Q: The target is a MOSC domain-containing protein from Pseudomonadota: MTAVGLTDQTTGSAKKTLLAGRVLSLFTAEIAAHEMQQQASVRLIKGIGIEGDRYAKQEGRWSDRPKPEHQLTLIADEVLTDISQTLGINFSARECRRNIITEGIDLNLLIGKRISIGNTVIILATKLNHPCRYLERLIDKPVMEPLLGRSGLNCEILTGGIVFPGDEIKEAK

The starting minibinder is: MPKEPFEVELENKEGVTVIVKYDPEDVPDDYPPDTATFYVELPDGLPFYLDLEEALEWLEEKMGKDEEFLKEYRKNL

Folding the sequences together gives this model.
Amino acid sequence: MTAVGLTDQTTGSAKKTLLAGRVLSLFTAEIAAHEMQQQASVRLIKGIGIEGDRYAKQEGRWSDRPKPEHQLTLIADEVLTDISQTLGINFSARECRRNIITEGIDLNLLIGKRISIGNTVIILATKLNHPCRYLERLIDKPVMEPLLGRSGLNCEILTGGIVFPGDEIKEAK
Amino acid sequence: MPKEPFEVELENKEGVTVIVKYDPEDVPDDYPPDTATFYVELPDGLPFYLDLEEALEWLEEKMGKDEEFLKEYRKNL
């Protein structure tokens, strides 16, 4: 459950967790609906997406102009852990089909805001990701309902760069 | 699939309403190309996406309103 590390319970640890977090793991897929591959690092390209990812190759649904909010997706590992525990299953970072898995930061509080990752990357959290039933068909697990309201963020890349696991992630000014 | 956005408000016998929205530019990840997708809003729930077949199945099961939705979808083709 996200209530401990991601809610304001007036403890010092809760406030510190809400201010900054870390990149835990990174995933891309060259082709839509194909298995996500964990990466040691990813290159974010302003206005495009992650180099080698299905969004950057325009192999998705977009014909002429990729929407900015489809460049990059984030989700908190805490959500995946909670869903796994609640359903008694393994819902993994690879299966959730998001690019950047975070820990220690409440992503829902960042909707509409700029986010820094590491020293150089700036992204805009354009909207809350809303789950689709198609994910359930891809992984054969009933994850749509438990993802409601906490399915991560869709983001636009404002300043590119390379992201590594362990990079700090926080609201940018 | 429809070229213009539209939405349909549906109400079942128990007074539960849902709004089903279509926007060709609001498309979730990983769906096959040229798949029409629908954004479903519940009065006390959080939204999610379905494709046409999933929407018809969901609306039949939860609302009994698949035929009304399909009629509206066809009007917008």

A: All structures and binding outcomes here come from computation rather than measurement.

Q: Does V27A make the binder bind the target better?

A: No, predicted binding stays about the same. The binder's loop valine only grazes target R61, W62 and H70, while alanine settles against R61 and W62. Binder Y31 and P32 also gain hydrogen bonds, but with no clear net benefit, so the starting design remains the parent sequence.

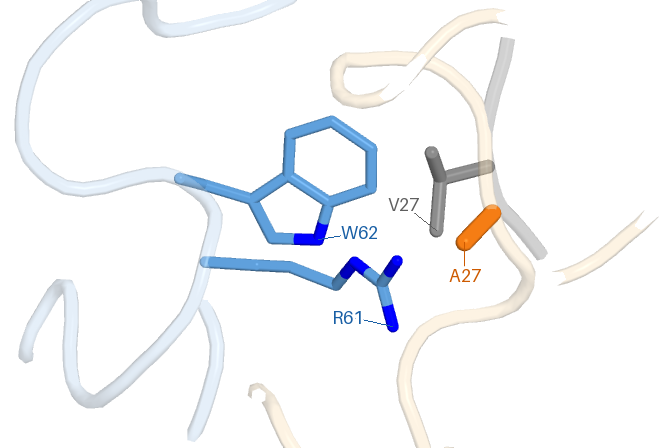
V27A beside target R61 and W62, with the old side chain gray, the new one orange and target residues blue. Each close-up shows one of several predicted models, with close polar atoms joined by dashes; the description keeps to bonds found in a majority of the models.

Q: Would ordering Y31W give me a better binder than I have now?

A: No, it is predicted to be worse. Either ring at this loop position rests against target C132 and Y134, but with tryptophan, neighboring binder D30 loses its packing against Y134. The bulkier ring may disturb the loop's fit.

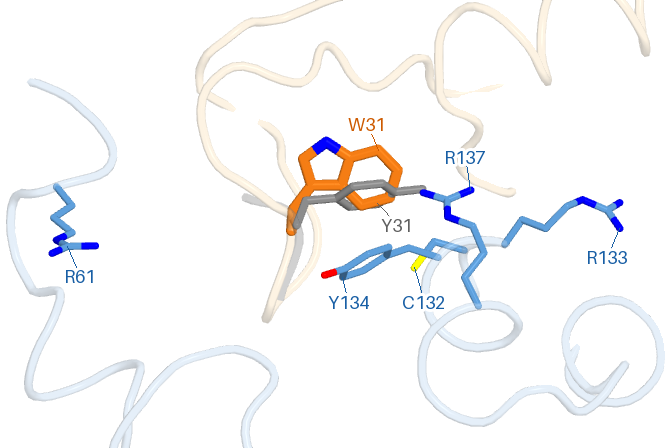
Y31W with target C132, R133 and Y134.

Q: True or false: D29I would cost the binder some of its binding.

A: False; it gains binding in the model. The loop aspartate touches target Y55 and hydrogen-bonds to it. Isoleucine gives up that bond but lies against target R54, Y55 and W62, and binder F48 picks up target P131. A branched hydrocarbon probably suits this aromatic patch better than a carboxylate, which is costly to pull out of water. D29I enters the parent sequence.

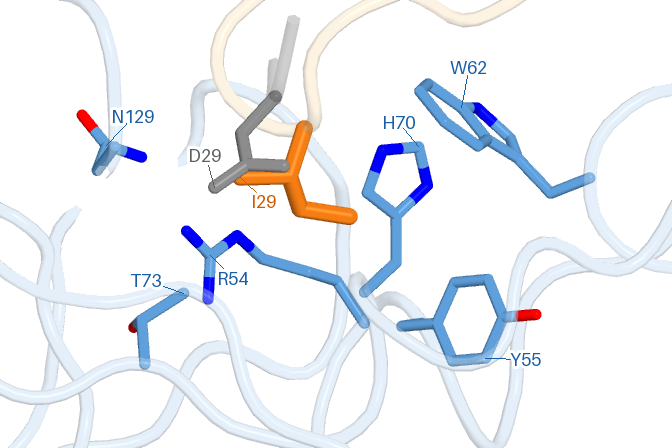
D29I among target R54, Y55 and W62.

Q: True or false: the E54Q candidate binds less tightly than the parent sequence.

A: True, it is expected to bind less tightly. Binder E54, in the first helix, leans on target R133 and R137 and forms a salt bridge with R137. Glutamine keeps the packing but loses the bridge. Since the two side chains are similar in size, the missing charge is the likely cause.

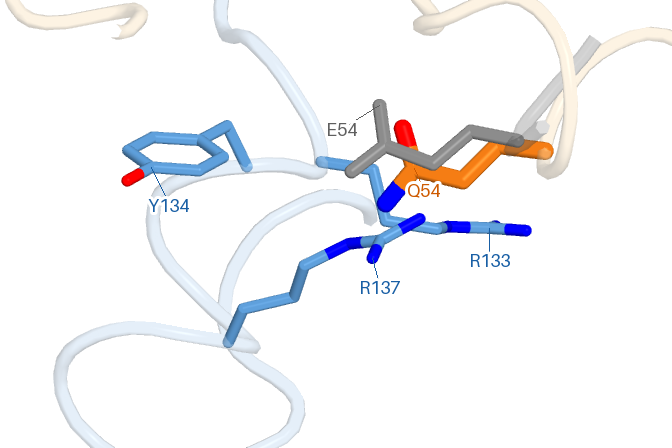
E54Q near target R133 and R137.

Q: Pick the word for binding by P32Y/P33W/Y49T/E54D: stronger or weaker?

A: Weaker, by a large predicted margin. In the parent sequence, loop prolines P32 and P33 touch target Y134 and W62, respectively. Binder Y49, in the fourth strand, meets target H130 and C132 and pairs its backbone with P131 and R133, while binder E54 bridges to target R137. The candidate cannot be placed reliably on the target, so its new contacts are unknown, and no single replacement can be blamed.

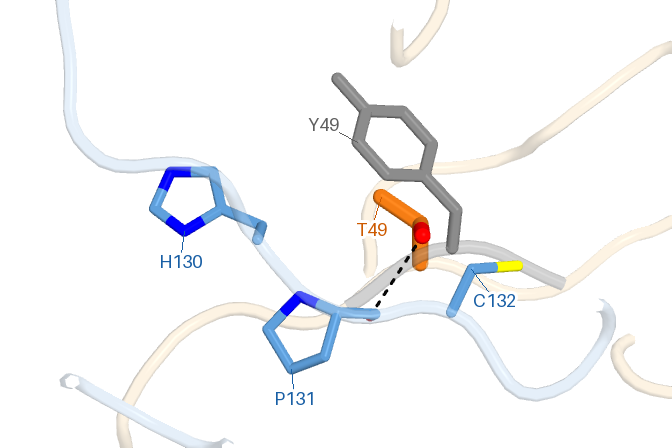
Y49T with target H130, P131 and C132.

Q: Does P47G improve binding?

A: Yes, computed binding goes up. The proline, in the binder's fourth strand, sits against target H130, whereas glycine only brushes H130, P131 and L148. The contacts don't explain the gain. Removing proline's rigid ring might let the strand settle more comfortably. P47G is carried forward with D29I.

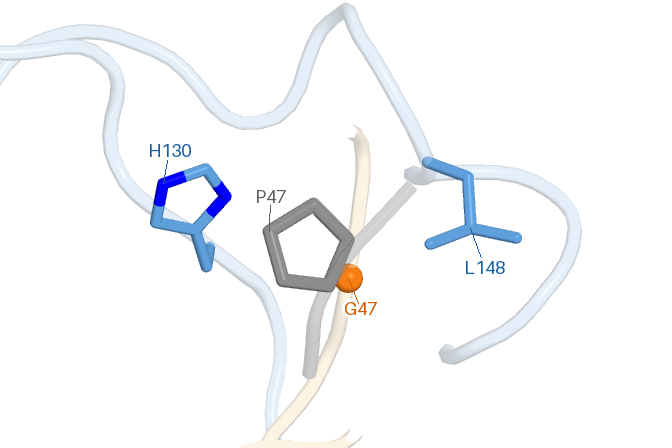
P47G beside target H130 and L148.

Q: Would F6V/Y49Q/D66A/N76R be a better binder to order?

A: No, the prediction is a worse binder. Glutamine at binder position 49 keeps the backbone hydrogen bonds to target P131 and R133 and the contact with C132, but loses tyrosine's contact with H130. Binder positions 6, 66 and 76, in the first strand, a loop and the second helix, make no lasting target contact before or after. Elsewhere, binder L42 reaches target L148, and binder D26 comes near the like charge of target E69. Losing the ring is a plausible cause, though this candidate doesn't isolate it.

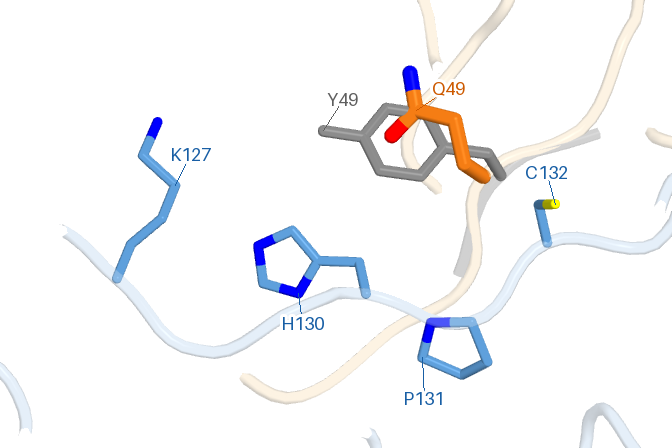
Y49Q with target K127, H130, P131 and C132.

Q: True or false: E25D would sacrifice some binding.

A: False; modelled binding is retained. Both acids at this loop position form a salt bridge with target R65 and a backbone hydrogen bond to K67, and aspartate also nestles against R65. Either length seems to serve, and the parent sequence is unchanged.

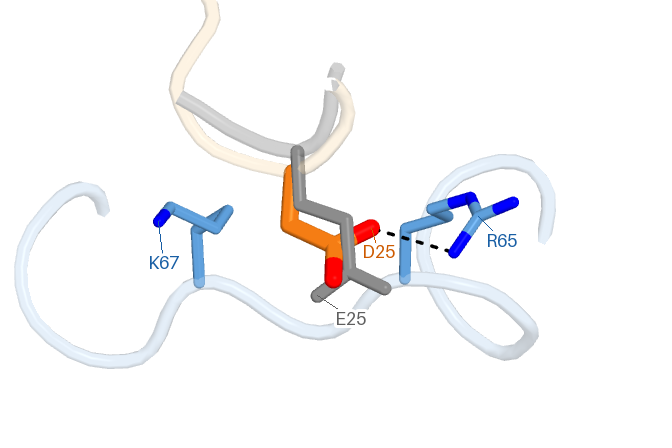
E25D next to target R65 and K67.

Q: True or false: D30N binds less tightly than the parent sequence does.

A: True, its predicted hold is looser. Binder D30, in the loop, forms salt bridges with target R54 and R97, hydrogen-bonds to the backbone of A33, and touches A33, R97 and Y134. Asparagine manages only a hydrogen bond to R97 and contact with target C132. Its shape is nearly the same, which suggests that this arginine-lined site needs the negative charge.

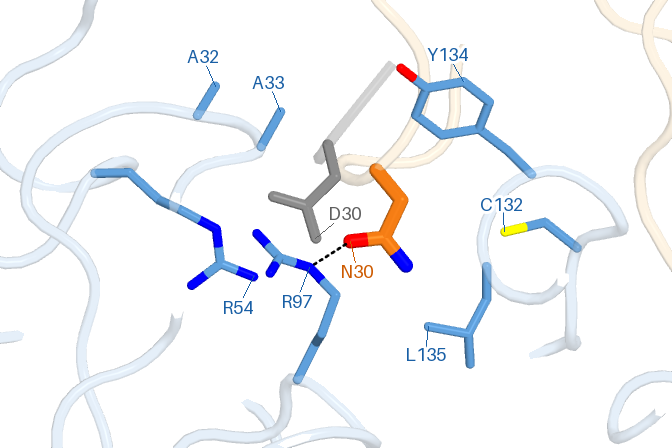
D30N among target A33, R54, R97, C132 and Y134.

Q: Is binding stronger or weaker with K62H?

A: Neither; it is computed to be about equal. The lysine, in the binder's first helix, hardly reaches target E145, and histidine has no consistent target contact, so there is probably little to lose. Binder I29 gains contact with target H70, but the replacement isn't kept.

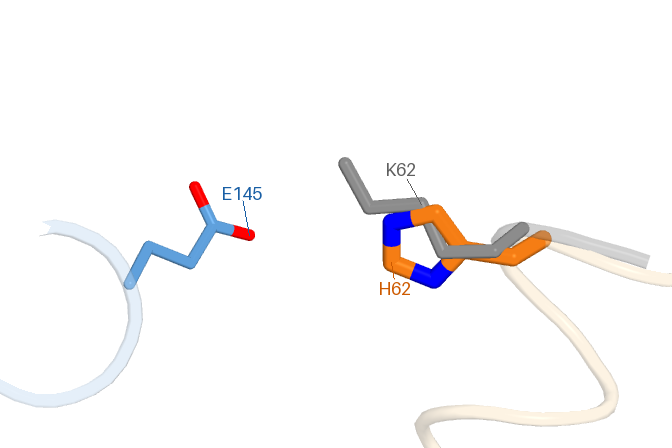
K62H with target E145.

Q: Does E25D/V27A/T37V/E54D make the binder bind better?

A: Yes, predicted binding goes up. Binder D25 and D54 preserve the salt bridges to target R65 and R137, respectively. Where binder V27 only skims target H70, alanine makes a backbone hydrogen bond to it and fits against R61 and W62. In the third strand, binder T37 has no stable contact, and valine just grazes target R61. Elsewhere, binder D26 gains a salt bridge with target K127, binder P28 meets target C132, and the backbone of binder P32 bonds to target R61, though binder D30 loses its packing against target R97.

The loop appears to seat better as a whole. E25D and V27A each make little difference alone in earlier parent sequences, and the other two are never isolated, so the credit belongs to the set. All four join the parent sequence.

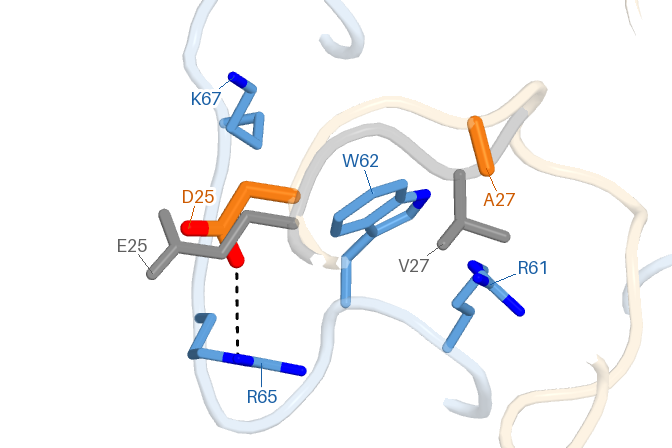
E25D and V27A with target R61, W62, R65 and K67.

Q: Would ordering D30Y get me a better binder?

A: No, a far worse one, by the predictions. Tyrosine lies against target C132 and Y134 but forfeits aspartate's salt bridges to R54 and R97 and its hydrogen bond to A33. Binder P28, I29 and P32 lose packing too, and new contacts from binder L42 and K62 don't compensate. As with asparagine the charge is gone, and here the added bulk probably displaces the loop as well.

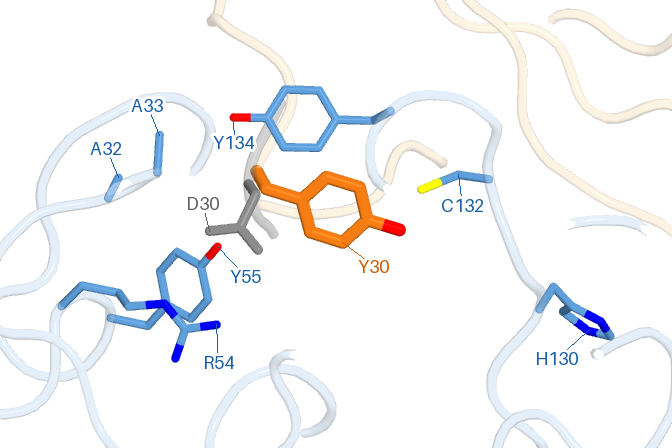
D30Y among target A33, R54, C132 and Y134.

Q: True or false: A27Y/F48Y/L50V/E53K would cost some binding.

A: True, and the modelled loss is large. In the loop, tyrosine 27 keeps target R61 and the backbone bond to H70, but trades packing against W62 for K67 and H70. In the fourth strand, tyrosine 48 keeps phenylalanine's contacts with target P131, M144 and L148 and adds E145. Binder L50 rests on target R133 and M144, whereas valine scarcely reaches R133. In the first helix, binder E53 brushes target R137, and lysine has no lasting contact. Loop crowding, a hydroxyl on a greasy patch, lost packing or a positive charge near arginines could each contribute.

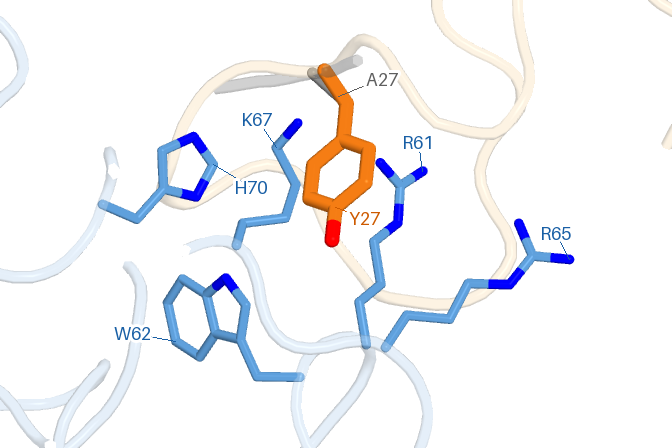
A27Y with target R61, W62, K67 and H70.

Q: True or false: Y39F binds less tightly than the parent sequence.

A: False; expected binding is roughly equal. Both rings, in the binder's third strand, lie against target H130, so the hydroxyl appears dispensable. The parent sequence keeps tyrosine.

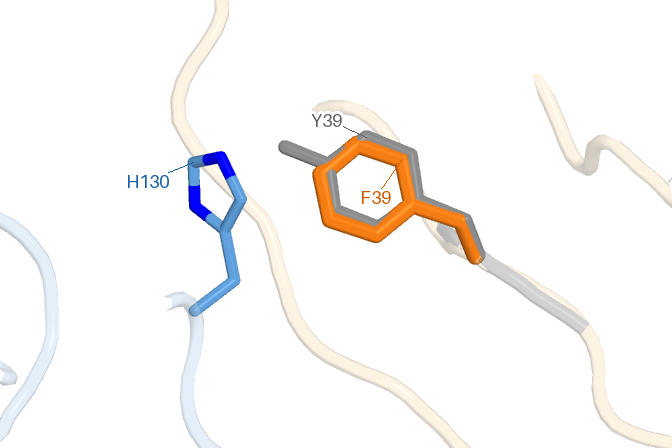
Y39F beside target H130.

Q: Which describes binding with P24E: stronger or weaker?

A: Neither; the prediction is about equal. The loop proline lightly touches target R61, W62 and R65, while glutamate presses against R65 and forms a salt bridge with it. Binder D25 swaps its backbone hydrogen bond to target K67 for packing and a salt bridge. Competition from water may limit what these charge pairs add. P24E isn't carried forward.

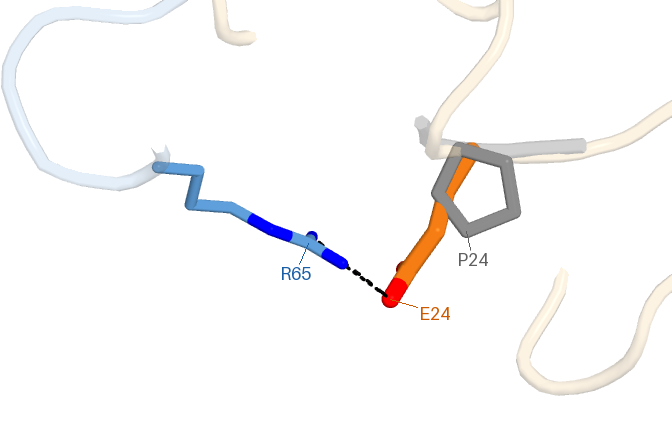
P24E next to target R65.

Q: Which candidate is best overall?

A: The one carrying E25D/V27A/D29I/T37V/P47G/E54D, which has a confidently modelled interface and is predicted to bind far better than the start: MPKEPFEVELENKEGVTVIVKYDPDDAPIDYPPDTAVFYVELPDGLGFYLDLEDALEWLEEKMGKDEEFLKEYRKNL

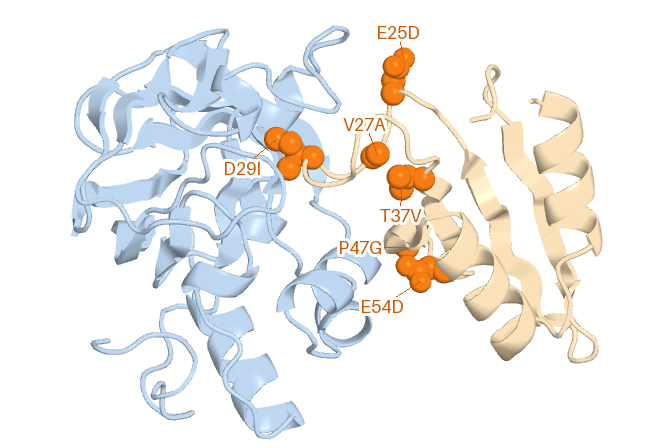
The whole final complex, with the target pale blue, the binder pale orange and the side chains that differ from the start as orange spheres.

Q: What does this target want from a binder?

A: The predictions favor an interface carried by a closely fitting loop and the fourth strand. In the binder's loop, they favor aspartate at 30 between target R54 and R97, hydrophobic isoleucine at 29 against target Y55 and W62, and tyrosine over tryptophan at 31. Either acid serves at 25, facing target R65, and a small alanine at 27 belongs to the best combination.

Along the strand, they prefer glycine to proline at 47. The best candidate keeps hydrophobic F48 and L50 around target M144, and Y49 with its ring on target H130 and its backbone paired with P131 and R133. Binder position 39 accepts tyrosine or phenylalanine, and position 54 does best with an acid facing target R137.

The predictions argue against neutralizing binder positions 30 or 54 and against adding bulk at 30 or 31. Large rings at 27, 32 or 33 and loss of the ring at 49 also look risky, though that evidence comes only from combined replacements. Extra salt bridges alone don't guarantee better predicted binding.